Scientist: How does a binder grip a patch rich in methionine and glycine, where much of what is on offer is greasy surface or bare backbone, with a few charges nearby? That is the problem at this site on a DUF1428 domain-containing protein.

The target is: MSYVDGFVIAVPDANREQFIAHARHFDAMFLEFGATRVVECWGDDVPDGKLTDFRRAVQAEPGESVVFSWIEWPDKASRDAGMERIMQDPRMPGAGDMPFDGKRMIFGGFAPVVSLPA

The starting design, an 83-residue helical minibinder, is: SRKIINALAWFLYLSPDFLGEYGEEYEKKAKKLRKFSDEEREKFLKEFKKKITKEGRKQLRKFFKSMGMSDKEIDEFFEELDR

Colleague: Nonpolar surface generally needs close packing, while backbone needs hydrogen-bond partners. Every structure and outcome here comes from computing and comparing interfaces, not from measurement. Each design mutates the template, meaning the best binder so far, and is judged against it.

Scientist: Binder N6 hydrogen-bonds to the backbone of target M87, and G68, in a binder loop, grazes target D80 and E84. Is binding lower or higher after N6→W and G68→Y?

Colleague: Lower, by prediction, and the binder has no reliable placement. Two bulky rings may crowd the interface, but neither mutation can be blamed alone.

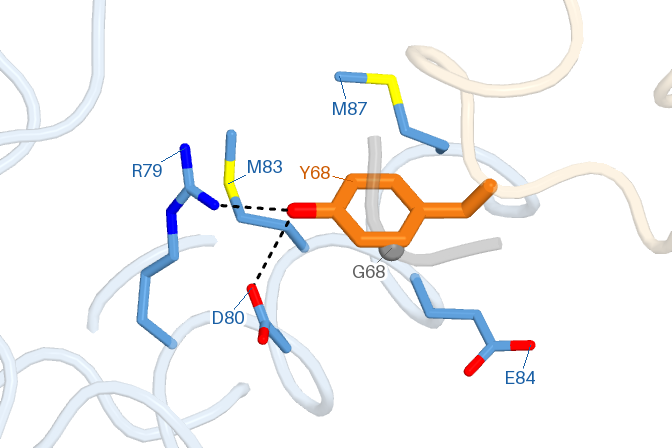
G68→Y near target R79, D80, M83, E84 and M87, with the old side chain gray, the new one orange and target residues blue. In every panel, a dashed line is a polar contact in that particular model; the text goes by what most predictions agree on, which may be fewer bonds.

Scientist: In the binder's first helix, R2 rests against target Q88, and L14 against target G102, M105 and F107. Does a design with R2→N and L14→F outperform the template?

Colleague: No, it is predicted to underperform badly. Its position on the target is uncertain, so no contacts can explain why.

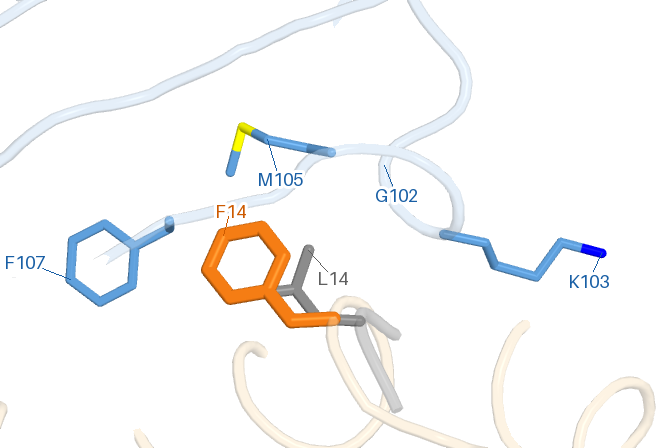
L14→F beside target G102, K103, M105 and F107.

Scientist: In the fourth helix, binder F64 has no lasting target contact, and S66 bonds through its backbone to target R79. Are F64→M and S66→F an improvement or a regression?

Colleague: A predicted improvement, and both enter the template. F66 keeps the backbone bond and lies against target R79, F107 and G108, while binder N6 gains contact with target M92. M64 stays out of the interface. The ring plausibly covers surface that serine left open, though the two mutations are not separated.

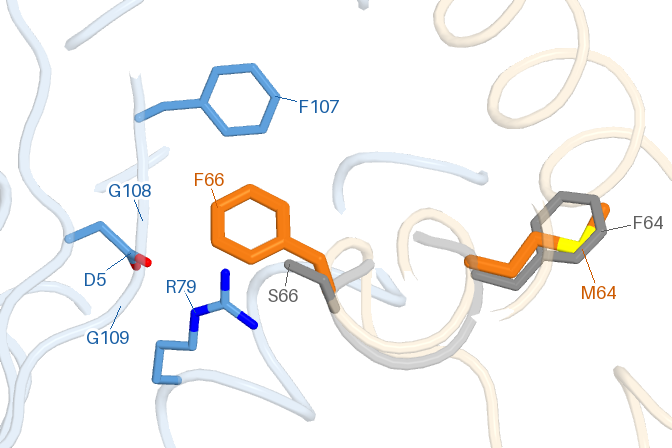
S66→F and F64→M, with target D5, R79, F107, G108 and G109.

Scientist: Binder R34, in the second helix, hydrogen-bonds to the backbone of target P90, M92 and P93 and touches G94. Binder K29 and M64 have no steady partners. Explain what K29→L, R34→K and M64→F do.

Colleague: They impair modelled binding. K34 bonds only to target M92, and the other two still make no steady contact. Binder N6 loses target M92, although binder K3 and M69 gain packing on target E84 and M87 respectively. Lysine may replace arginine's branched donor group poorly, but the other mutations could matter too.

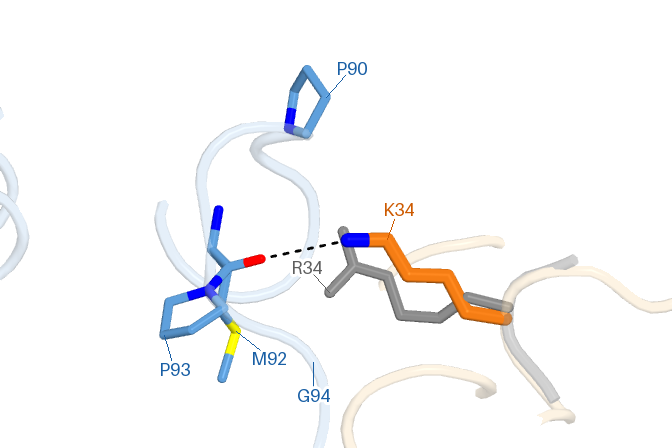
R34→K beside target P90, M92, P93 and G94.

Scientist: Binder K3 forms a salt bridge with target E84 and touches M87 and Q88. Binder R34 holds that same loop, and F66 covers target R79, F107 and G108. Would you expect K3→R, R34→K and F66→N to destabilise the complex?

Colleague: Yes, it is likely much destabilised, and no dependable arrangement emerges. Losing the ring is one possible cause among three altered contact points.

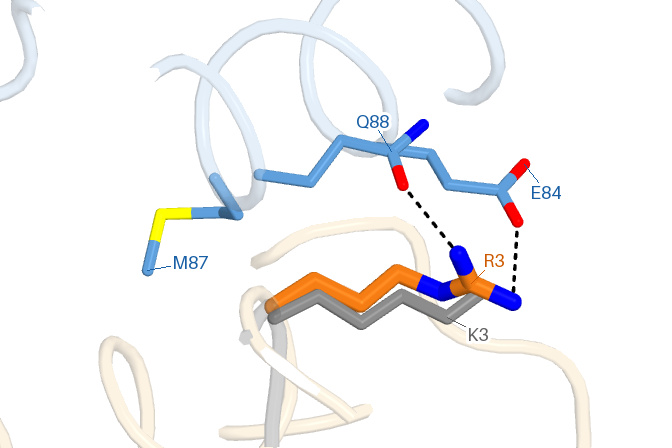
K3→R near target E84, M87 and Q88.

Scientist: Binder R2 now touches target Q88 and P90, bonding to the Q88 backbone, while S15, in a binder loop, has no steady partner. Is the effect of R2→E and S15→R on affinity positive, negative, or null?

Colleague: Positive, as computed, so both are carried forward. R15 hydrogen-bonds to the backbone of target K103 and M105 and lies against F107. E2 only brushes target M87, and binder N6 loses target M92. Arginine's reach and donors probably outweigh the lost contacts, though E2 may contribute.

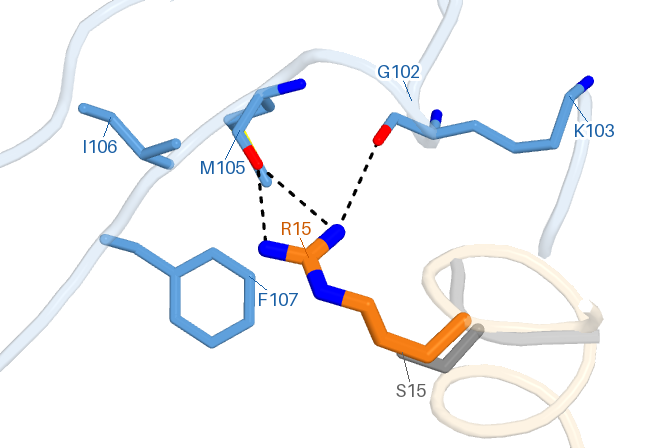
S15→R with target G102, K103, M105, I106 and F107.

Scientist: Binder L14 sits against target G102, M105 and F107, and binder E27 forms a salt bridge with target K103. Is binding lower or higher after L14→R and E27→K?

Colleague: Predicted binding is lower. R14 bonds to the backbone of target G102 and M105, but neighbouring R15 loses its contacts, and K27 puts a positive charge beside target K103. Repulsion and the displacement of R15 could each cost more than the new contacts return.

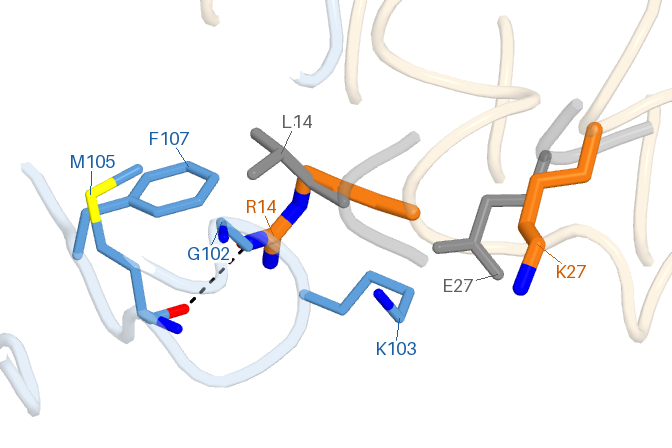
L14→R and E27→K, with target G102, K103, M105 and F107.

Scientist: Binder A9 skims target A95, Y13 meets target A95, G96 and G102, and F66 covers target R79, F107 and G108. Does a design with A9→L, Y13→H and F66→R outperform the template?

Colleague: No, it is expected to underperform by a wide margin, with no trustworthy bound structure. Replacing two large rings with more polar groups may sacrifice packing, but that is conjecture.

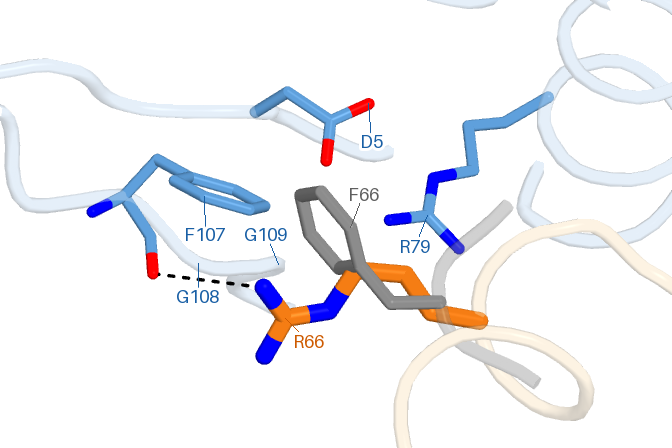
F66→R near target D5, R79, F107, G108 and G109.

Scientist: Binder W10 lies across target M92, P93, G94, A95 and M98, bonding to the P93 backbone. Binder R15 holds target K103, M105 and F107. Are W10→E and R15→F an improvement or a regression?

Colleague: A large predicted regression. E10 reaches only target G94 and A95, bonding to the latter's backbone. F15 keeps target F107 but has no side-chain donors. Binder L14 and K31 also lose target M105 and G96 respectively. Both lost nonpolar coverage and lost hydrogen bonds probably count.

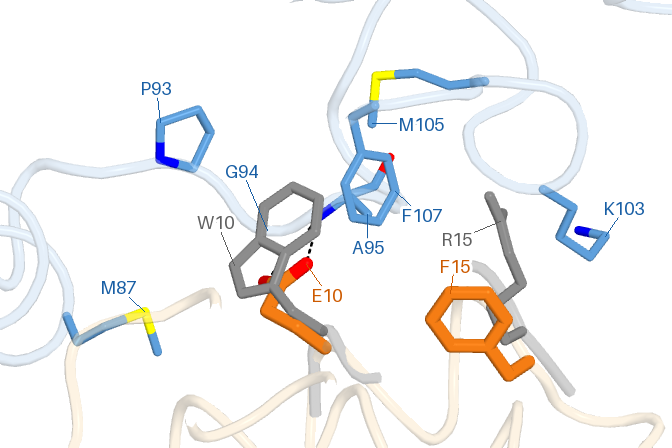
W10→E and R15→F, with target M87, P93, G94, A95, K103, M105 and F107.

Scientist: Binder Y13 touches target A95, G96 and G102, and L14 touches target G102, M105 and F107. Explain what Y13→I and L14→F do.

Colleague: They impair predicted binding. I13 loses target G102, and although F14 adds target M98, binder R15 loses its hold. That also happened with R14, suggesting that larger residues at position 14 disturb their neighbour.

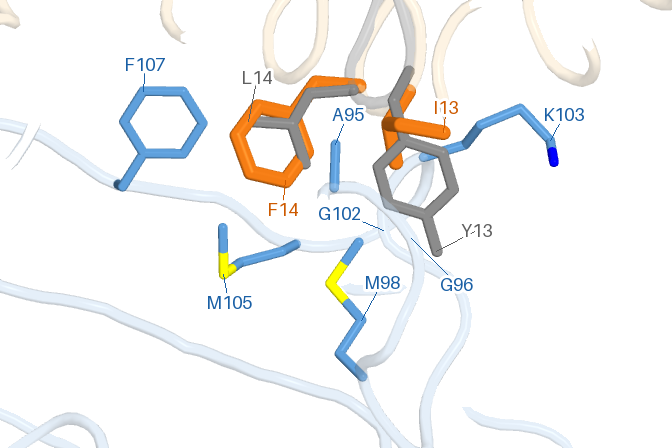
Y13→I and L14→F, with target A95, G96, M98, G102, K103, M105 and F107.

Scientist: Binder N6 touches and bonds to target M87, F66 covers target R79, F107 and G108, and E73 sits near the like charge of target E84. Would you expect N6→W, F66→M and E73→N to destabilise the complex?

Colleague: Yes, probably severely. The binder cannot be placed with confidence, as in the earlier design containing W6, but neither design isolates that mutation.

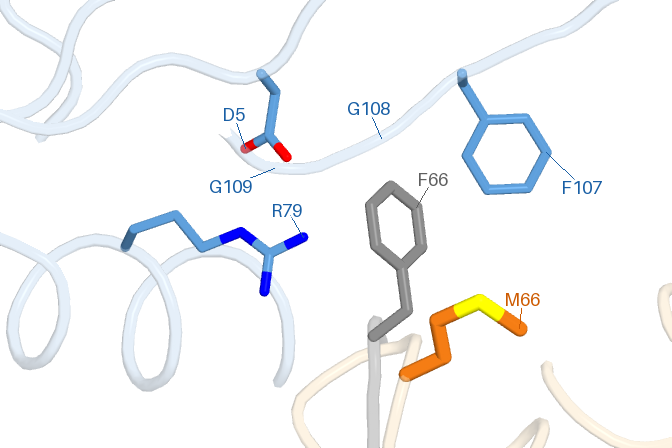
F66→M near target D5, R79, F107, G108 and G109.

Scientist: Binder R15 bonds to target K103 and M105 and touches F107. In this template, binder R34 bonds only to target M92. Is the effect of R15→A and R34→K on affinity positive, negative, or null?

Colleague: Strongly negative, in the prediction. A15 makes no steady contact, whereas K34 bonds to the backbone of target P90 and M92. Since lysine still holds its loop, removing R15 is the likelier cause.

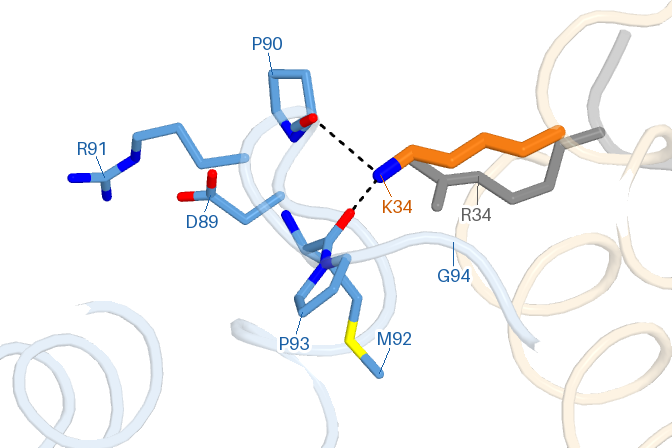
R34→K beside target D89, P90, R91, M92, P93 and G94.

Scientist: Binder D17 and K35 have no steady target partners, and E73 remains near target E84. Is binding lower or higher after D17→E, K35→N and E73→D?

Colleague: Higher, as modelled, and this becomes the template. E17 and N35 stay out of contact, and D73 is still near that like charge. Binder M69 now settles against target E84 and M87, hinting at an indirect adjustment, but the mutated residues' own contacts do not explain the gain.

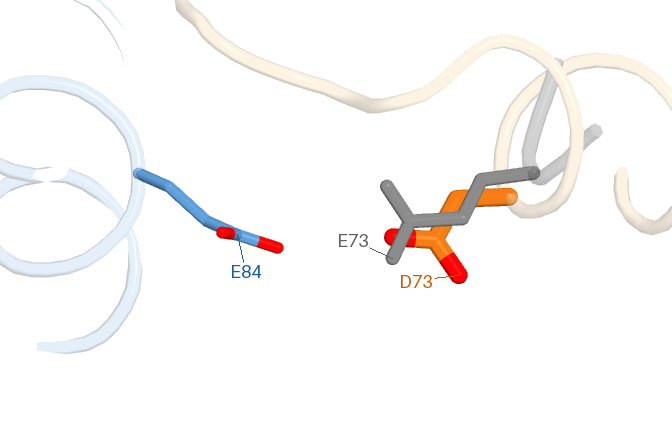
E73→D near target E84.

Scientist: Binder E2 grazes target M87, E27 pairs with target K103, and F63 rests on target F107. Does a design with E2→D, E27→D and F63→L outperform the template?

Colleague: No, it is predicted to underperform. Neither aspartate makes steady contact. L63 still meets target F107, but binder F66 and M67 lose packing on target R79 and M83 respectively, and binder R34 loses its bond. Binder Y13 gains contacts, apparently too little to compensate. Aspartate may be too short for the salt bridge.

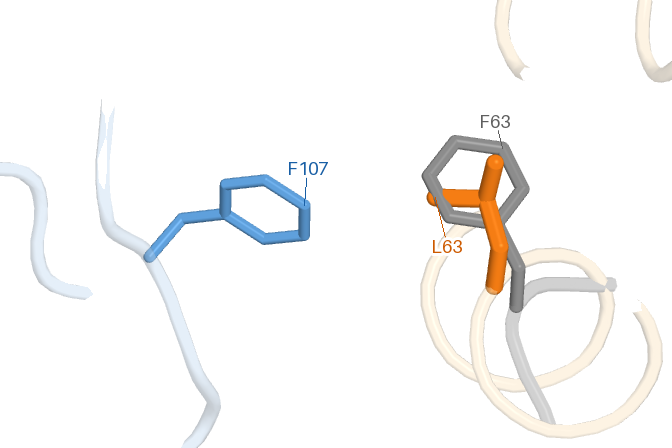
F63→L beside target F107.

Scientist: Binder Y13 now touches target A95 and G96, E27 pairs with target K103, and R34 bonds to target M92. Are Y13→V, E27→D and R34→F an improvement or a regression?

Colleague: A large computed regression. V13 keeps only target A95, while D27 and F34 lack steady partners. Binder W10 and K31 lose target G94 and G96 respectively, so the grip along this loop seems to loosen at several points.

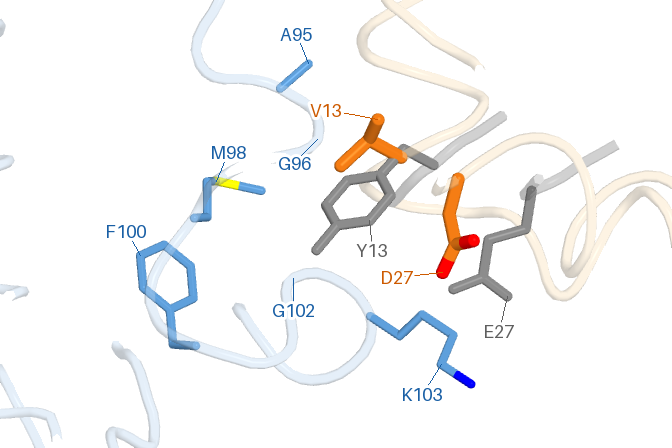
Y13→V and E27→D, with target A95, G96, M98, F100, G102 and K103.

Scientist: Starting from those same links to target K103 and M92, explain what E27→L and R34→Y do.

Colleague: They are expected to impair binding. L27 loses the salt bridge, and Y34 leans on target G94 without the backbone bond. Binder Y13 again gains contacts, while M69 loses its packing. These second-helix positions probably need their polar interactions.

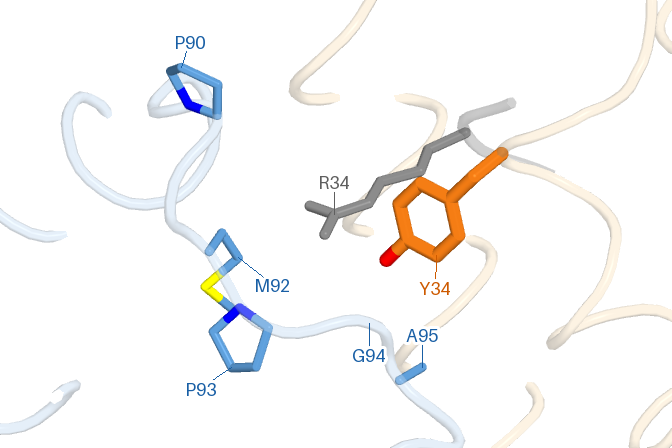
R34→Y beside target P90, M92, P93, G94 and A95.

Scientist: Which design is best overall?

Colleague: The one carrying R2→E, S15→R, D17→E, K35→N, F64→M, S66→F and E73→D. It is predicted to bind far better than the start, with a confidently modelled interface.

Its sequence is: SEKIINALAWFLYLRPEFLGEYGEEYEKKAKKLRNFSDEEREKFLKEFKKKITKEGRKQLRKFMKFMGMSDKDIDEFFEELDR

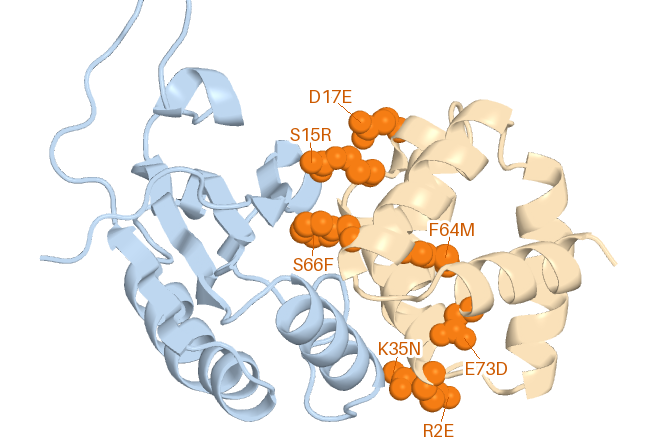
The whole final complex, with the target pale blue, the binder pale orange and side chains that differ from the start as orange spheres.

Scientist: What does this target want from a binder?

Colleague: The predictions favor broad hydrophobic coverage. Binder W10 and Y13 lay rings along the target loop from M92 to M98. Binder L14, F63 and F66 surround target F107, while binder M67 and M69 cover the target helix around M87.

They also favor polar side chains with suitable reach. Arginines at binder positions 15 and 34, and asparagine at 6, bond to exposed target backbone. Binder K3 and E27 supply opposite charges for target E84 and K103 respectively.

They disfavor shrinking the rings at 10 and 13, replacing F66 or either of those arginines, enlarging 6 or 14, and shortening, neutralising or reversing the acid at 27. Because the mutations come in groups, these preferences are inferences. A new contact is best judged together with what its neighbours lose.